Designing a nanobody against YeiR

The target is the CobW C-terminal domain of the Escherichia coli zinc chaperone YeiR.

Target sequence: CGWIFDADTVFDTIGILEWARLAPVERVKGVLRIPEGLVRINRQGDDLHIETQNVAPPDSRIELISSSEADWNALQSALLK

Starting nanobody, numbered sequentially along the chain: ELQLVESGGGLVQAGGSLTVSCAASGDIDIIYIMGWSRQAPGKERELVAEINRKGRANYADTVKGRFTISRDNAKNTLYLQMNSLKPEDTAMYYCAALQYVGGRLTLHWGQGTQVTVSG

Predicted structure:
Amino acid sequence: CGWIFDADTVFDTIGILEWARLAPVERVKGVLRIPEGLVRINRQGDDLHIETQNVAPPDSRIELISSSEADWNALQSALLK
Amino acid sequence: ELQLVESGGGLVQAGGSLTVSCAASGDIDIIYIMGWSRQAPGKERELVAEINRKGRANYADTVKGRFTISRDNAKNTLYLQMNSLKPEDTAMYYCAALQYVGGRLTLHWGQGTQVTVSG
Repeated sequence: CGWIFDADTVFDTIGILEWARLAPVERVKGVLRIPEGLVRINRQGDDLHIETQNVAPPDSRIELISSSEADWNALQSALLK
Repeated sequence: ELQLVESGGGLVQAGGSLTVSCAASGDIDIIYIMGWSRQAPGKERELVAEINRKGRANYADTVKGRFTISRDNAKNTLYLQMNSLKPEDTAMYYCAALQYVGGRLTLHWGQGTQVTVSG
């Protein structure tokens, strides 16, 4: 499952990182717009890697991978809140 | 080994006010951004507010106008002033910090402080 959000969507930094850490999926990968620029996340299992850059991306992109059925709408709603 | 210790939680009447605090200690190298999250029983953890090193703050829609986050960099302490409290604000409140450790960014949480709003 994957989502693209336009440049108008600016994510809270800690909020998106907590979401990425806690999402009930096996992998989370993305580059997301934050107020300071961007955050790049790569989570595999419990292993969460985080990088930041002071450059705003043209859009935000996120990819989720789950071996079991996940509630993608609930996950997206949690991300955007 | 950054340590985050919350305090100031308690029981308060609806419409009341409360301030919770978070003291950062131990390895307090570069802390990029700090924030407050909360989790009520049976609910998902949600961001309440966050504040960067320069004092720019963001709030969840559910708390805007009622809660104020602030940061005392000299004391390495984070605050959340909560006004006009409602029963739905009842939750365990967690301090969070994004810190640069060993060339990597790491997200830390504290143990939490309970806020209970009756009424």

All structures and binding outcomes here are computed predictions, and none comes from an experiment.

1. What does R56T do to the nanobody, whose CDR2 arginine rests against target P35 and forms a salt bridge with target E36? Predicted binding is unchanged, so the starting sequence remains the working design. Threonine makes no lasting contact, which suggests that the bridge contributes little.

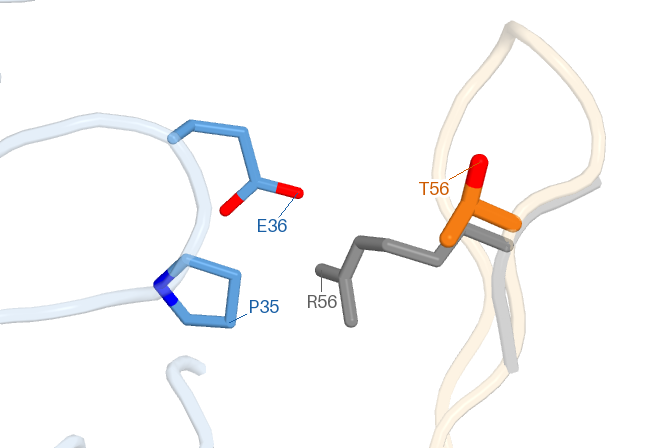
R56T beside target P35 and E36, with the old side chain gray, the new one orange and target residues blue. These views use one predicted model apiece and draw its polar contacts as dashes; the text goes by what most predictions agree on, which may be fewer bonds.

2. In CDR3, L107 lies against target L17 and E18 and makes a backbone hydrogen bond to target R21. How does L107W fare? It brings a large predicted loss. The variant cannot be placed reliably on the target, perhaps because an indole is too bulky beside this helix.

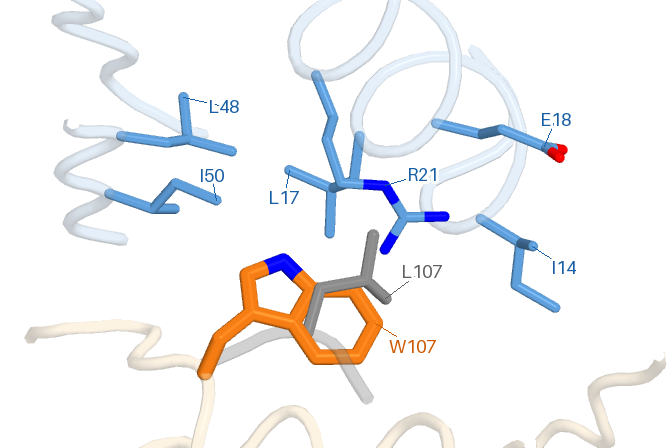
L107W among target I14, L17, E18 and R21.

3. What follows from I33H+L98F+L105M, when I33 touches target T13 and I14, L98 touches target L17, and L105 lies along target I50, E51 and T52? Predicted binding is sharply reduced. No dependable binding mode emerges. Reshaping these aliphatic side chains may spoil the hydrophobic fit, though no single replacement can be blamed.

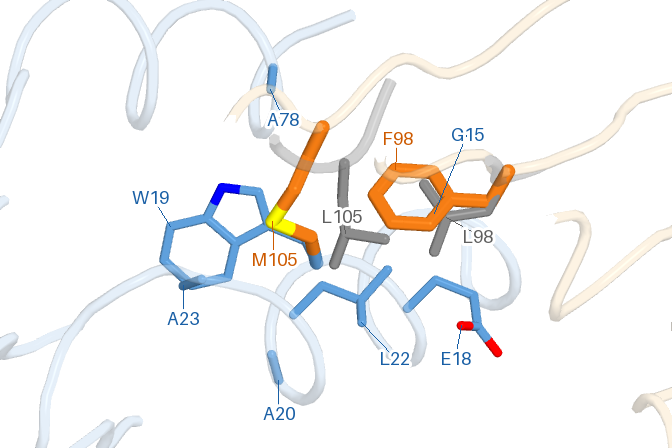
L105M and L98F, with target G15, E18, W19 and L22.

4. Binder E50 sits near the like-charged target D12 and hydrogen-bonds to the backbone of target T13 and I14. What happens with E50R+R56K+L105Y, which also alters the partners of target E36 and the I50 to T52 strand? The combination is predicted to be strongly deleterious, and its placement is uncertain. Arginine cannot accept hydrogen bonds as glutamate does, which may outweigh any relief of repulsion, but the other replacements could also be responsible.

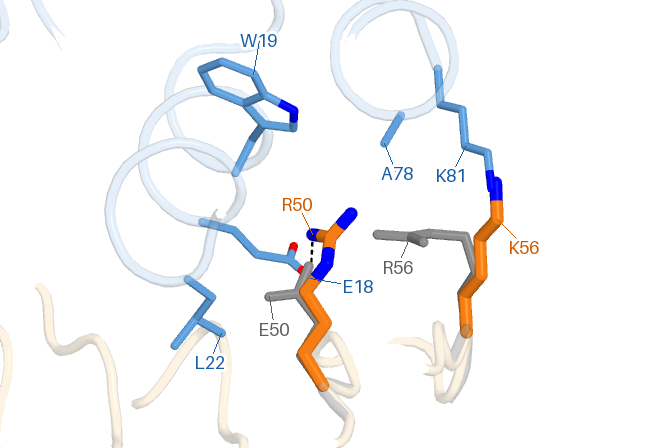
E50R and R56K, with target E18, W19 and L22.

5. Binder N58 only grazes target D12 and P35. What comes of N58R? Predicted binding is improved, and this becomes the working design. Arginine forms a salt bridge with target D12, hydrogen-bonds to the target V10 backbone and rests on target P35. Its reach and charge probably suit this acidic loop, even though binder R56 loses its contacts.

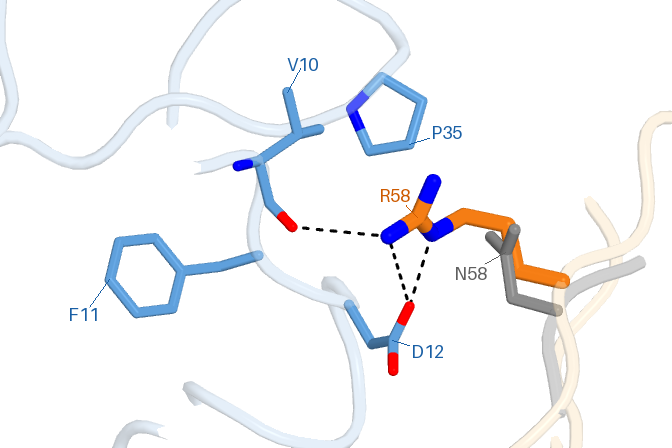
N58R beside target V10, F11, D12 and P35.

6. In CDR1, Y32 leans on target T52. Does removing its hydroxyl with Y32F matter? The replacement is predicted to be neutral and is not kept. Phenylalanine meets the same threonine, so the ring seems sufficient for that contact.

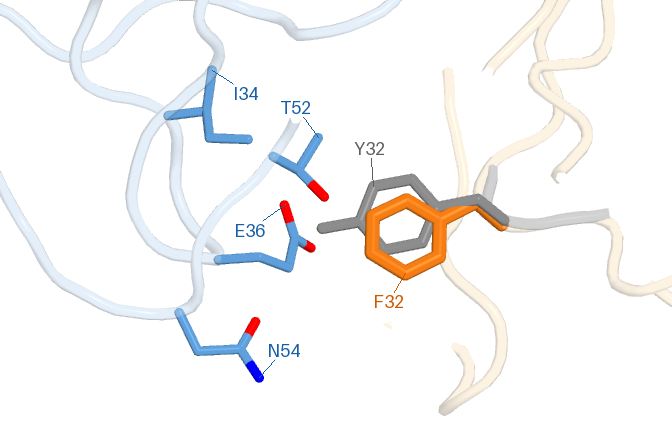
Y32F near target I34, E36, T52 and N54.

7. What about N52Y+A96V+L107K, where N52 hydrogen-bonds to target E36, A96 brushes target I14 and E18, and L107 covers target L17 and E18? The predicted loss is large. There is no trustworthy complex to inspect, but crowding and a charge in place of leucine are both plausible causes.

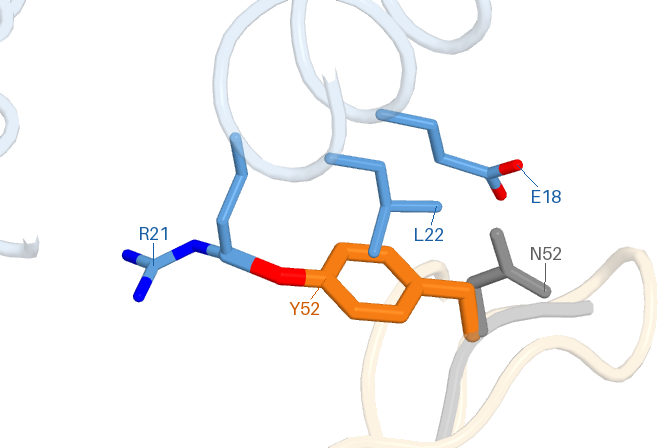
N52Y, with target E18, R21 and L22.

8. How does A96L do alone, given alanine's slight contact with target I14 and E18? Predicted binding falls steeply, leaving no well-defined arrangement. A residue that hardly touches the target may still have little room to grow.

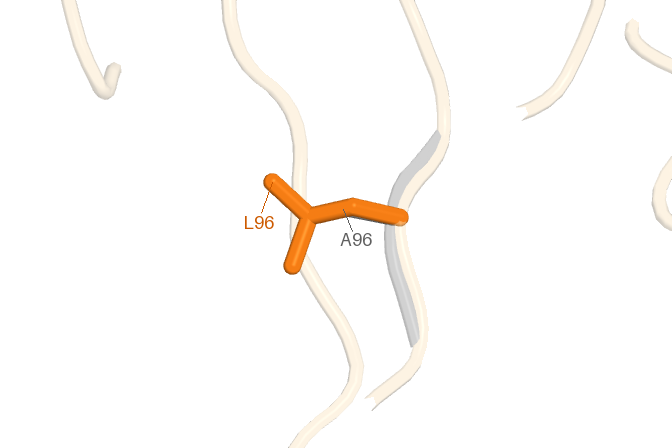
A96L, with no target residue near enough to be drawn.

9. Binder R104 now forms a salt bridge with target D47, while binder A96 and L107 face the target helix. Where does A96R+R104M+L107W lead? It is predicted to be highly deleterious, with no reliable docking. L107W and a larger residue at position 96 are each unfavorable alone, so excess bulk is a reasonable suspect.

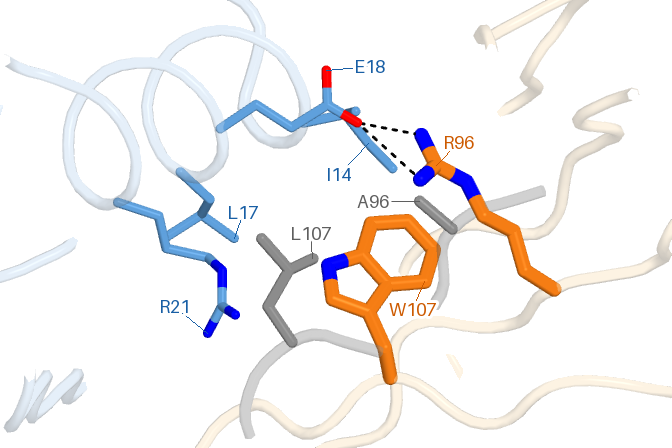
L107W and A96R beside target I14, L17, E18 and R21.

10. Binder Y100 has no persistent contact with the target. What does Y100N change? It gives a predicted gain and joins the working design. Asparagine only skims target T52, but binder G103 gains a backbone-to-backbone hydrogen bond with that residue. Binder A96 also settles on target I14, and binder R56 regains its bridge. The benefit may be indirect, through how CDR3 lies along the target strand.

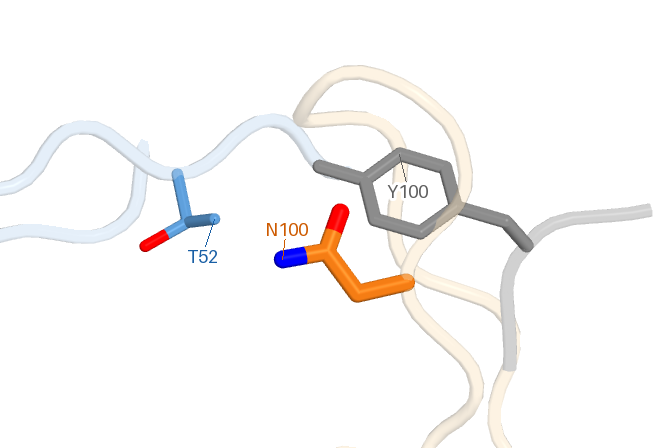
Y100N near target T52.

11. With binder Y32 now only brushing target I34, E36, T52 and N54, what does Y32F do? Predicted binding is reduced. Phenylalanine presses against target I34 and E36, but binder L107 leaves target L17 and E18, and the binder R56 bridge breaks. The local packing may come at the expense of the helix contacts.

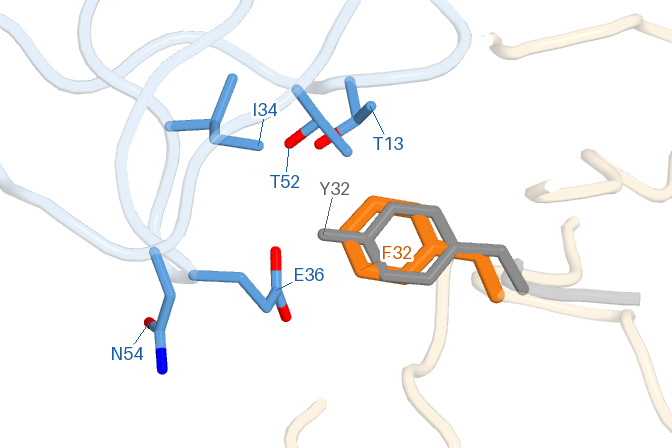
Y32F among target T13, I34, E36, T52 and N54.

12. In the working design, R104 lies against target H49 and hydrogen-bonds to it. Does R104K make a difference? Predicted binding stays about level, and arginine is retained. Lysine merely grazes target I50, so the histidine contact appears dispensable.

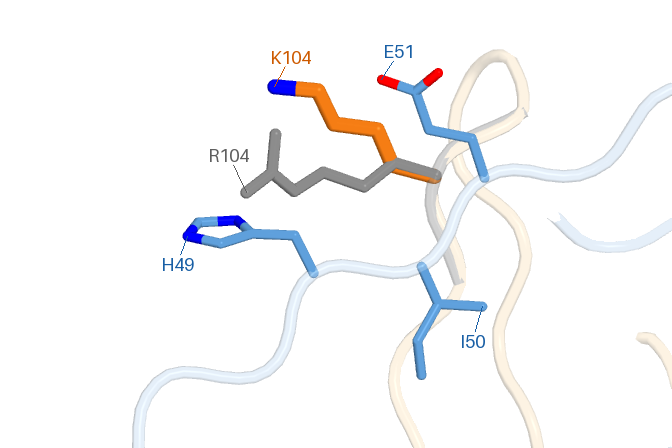
R104K beside target H49, I50 and E51.

13. Binder R56 again touches target P35 and pairs with target E36. How does R56T fare in this setting? It is predicted to be neutral and is not carried forward. Threonine gives up both contacts, further evidence that they matter little.

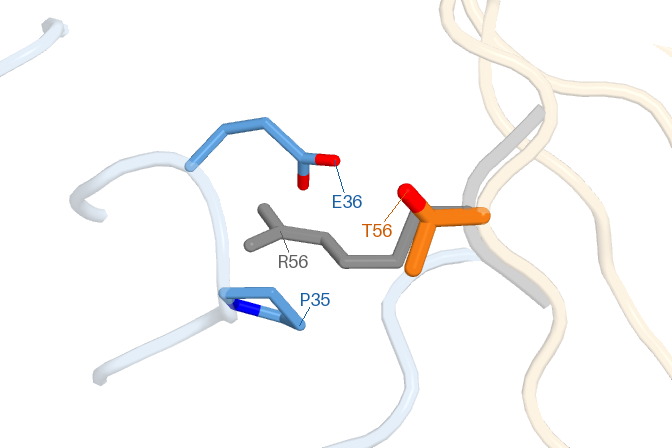
R56T near target P35 and E36.

14. What happens when G103T adds a side chain to the binder glycine whose backbone pairs with target T52? The result is a predicted loss. That hydrogen bond disappears, as does the one between the backbones of binder L105 and target I50. Glycine probably permits a loop shape that branched threonine resists.

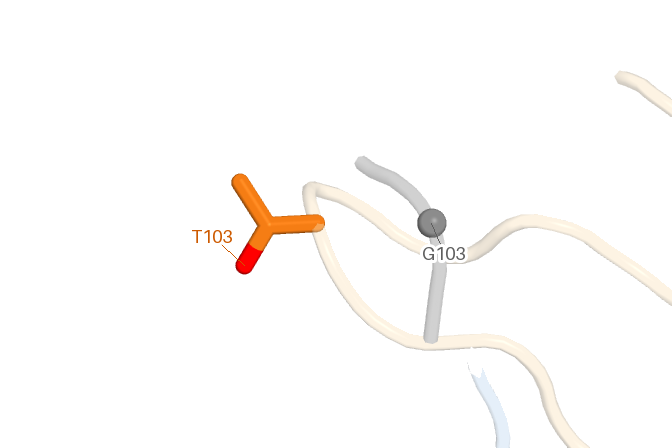
G103T, with no target residue within drawing range.

15. Binder I33 nestles against target T13 and I14. What is the effect of I33T? It is predicted to be deleterious. Threonine keeps contact with target I14 but loses target T13, suggesting that a smaller, more polar side chain covers this end of the helix less well.

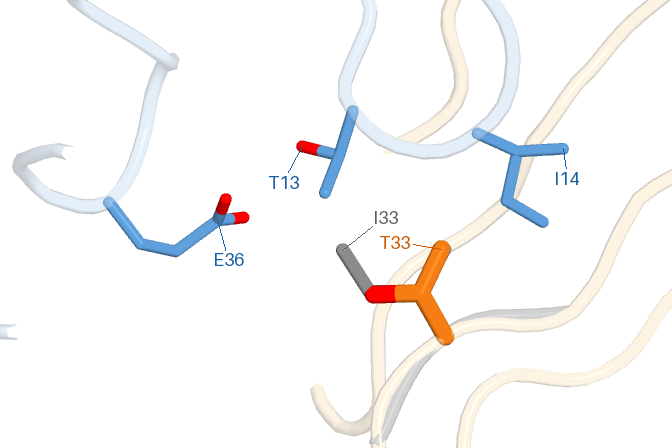
I33T beside target T13, I14 and E36.

16. How does Y32N+N52R+G103Q do, replacing a lightly engaged ring and the hydrogen-bond partners of target E36 and T52? Predicted binding is greatly reduced. Binder R52 bridges to target E36 and hydrogen-bonds to target T13, but the other new residues make no stable contact, and both backbone bonds to the target strand vanish. As with G103T, lost strand pairing may contribute, although the replacements cannot be separated.

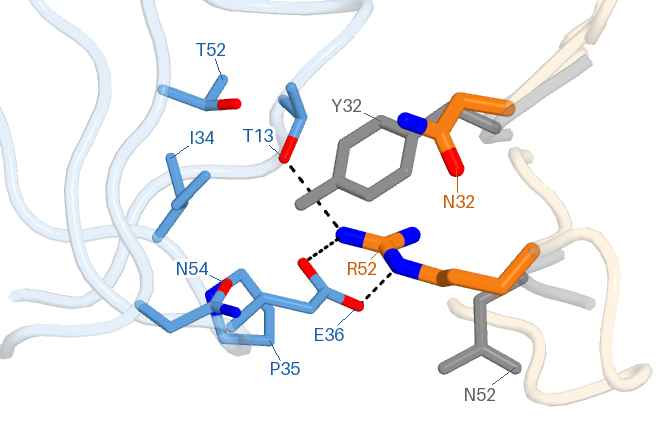
N52R and Y32N among target T13, I34, E36 and T52.

17. What results from Y32F+K54G+L98V, when Y32 skims the target around I34 and E36, K54 has no regular partner, and L98 touches target I14 and L17? The set is predicted to be beneficial, and all three enter the working design. Binder F32 meets target T13, I34 and E36, binder G54 stays free, and binder V98 keeps target L17. Binder L105 now reaches target L17 and binder L107 reaches target I14. The smaller valine may let these neighbors close in, but its effect is not isolated.

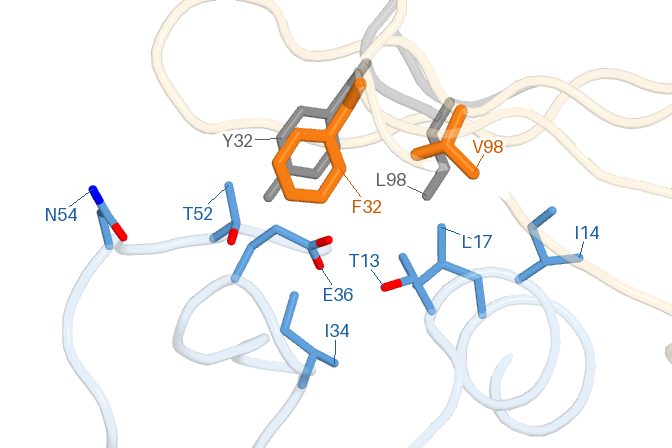
Y32F and L98V, with target T13, I14, L17, I34 and E36.

18. Binder R58 engages target V10, D12 and P35, while binder G103 and L105 pair with the backbone of target T52 and I50. What does R58Y+G103N+L105W bring? A large predicted loss follows, with no convincing complex. Lost charge, a less flexible loop and added bulk could each play a part.

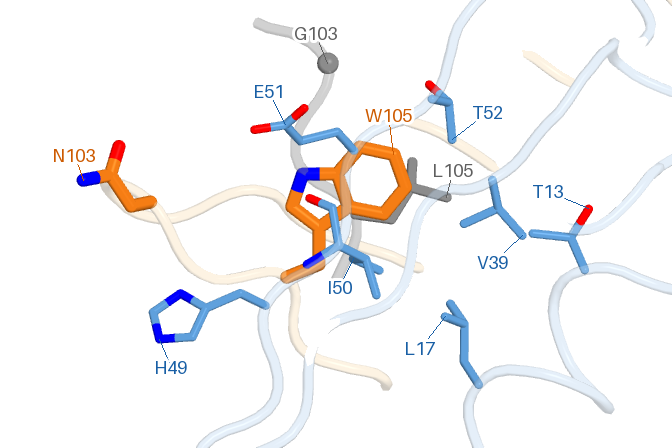
L105W and G103N near target L17, I50, E51 and T52.

19. Binder F32 sits against target T13, I34 and E36. What if F32Y restores the hydroxyl? Predicted binding is essentially unchanged, and phenylalanine stays. Tyrosine trades that packing for a hydrogen bond to target T52. The gain in variant 17 therefore probably owes more to K54G, L98V or both.

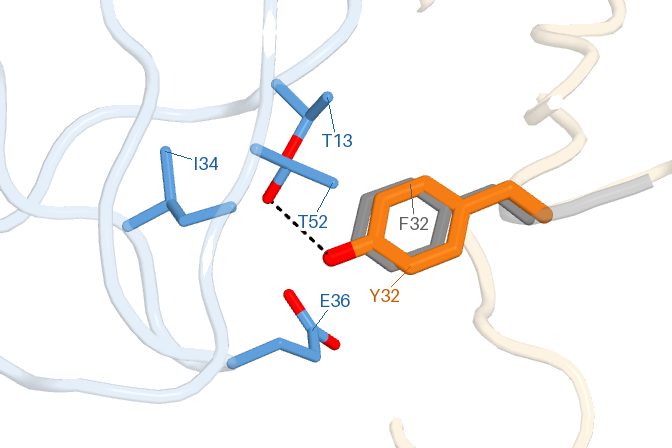
F32Y beside target T13, I34, E36 and T52.

The best design is variant 17, which carries Y32F+K54G+N58R+L98V+Y100N and is predicted to bind far better than the start, with a confidently modelled interface.

Final sequence: ELQLVESGGGLVQAGGSLTVSCAASGDIDIIFIMGWSRQAPGKERELVAEINRGGRARYADTVKGRFTISRDNAKNTLYLQMNSLKPEDTAMYYCAAVQNVGGRLTLHWGQGTQVTVSG

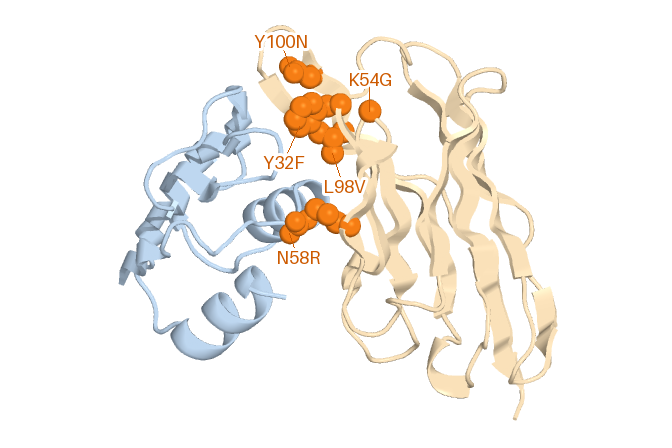
The whole final complex, with the target pale blue, the binder pale orange and side chains that differ from the start as orange spheres.

What, then, does this target want from a binder? The predictions favor modest aliphatic side chains over the target helix at T13, I14 and L17, supplied by binder I33, A96, V98, L105 and L107, with framework L47 and W109 alongside. Along the target strand at I50 to T52, they favor backbone pairing through binder G103 and L105, with asparagine preferred to tyrosine at binder position 100.

At the acidic target loops, the predictions favor binder R58 reaching target D12. Binder E50 and N52 keep their hydrogen bonds, though neither is tested alone. The contacts of binder R56 and R104 look optional, and either phenylalanine or tyrosine serves at position 32 in the final setting. The changes to avoid in the binder are added bulk at 96 or 107, a small polar residue at 33, and loss of the glycine at 103.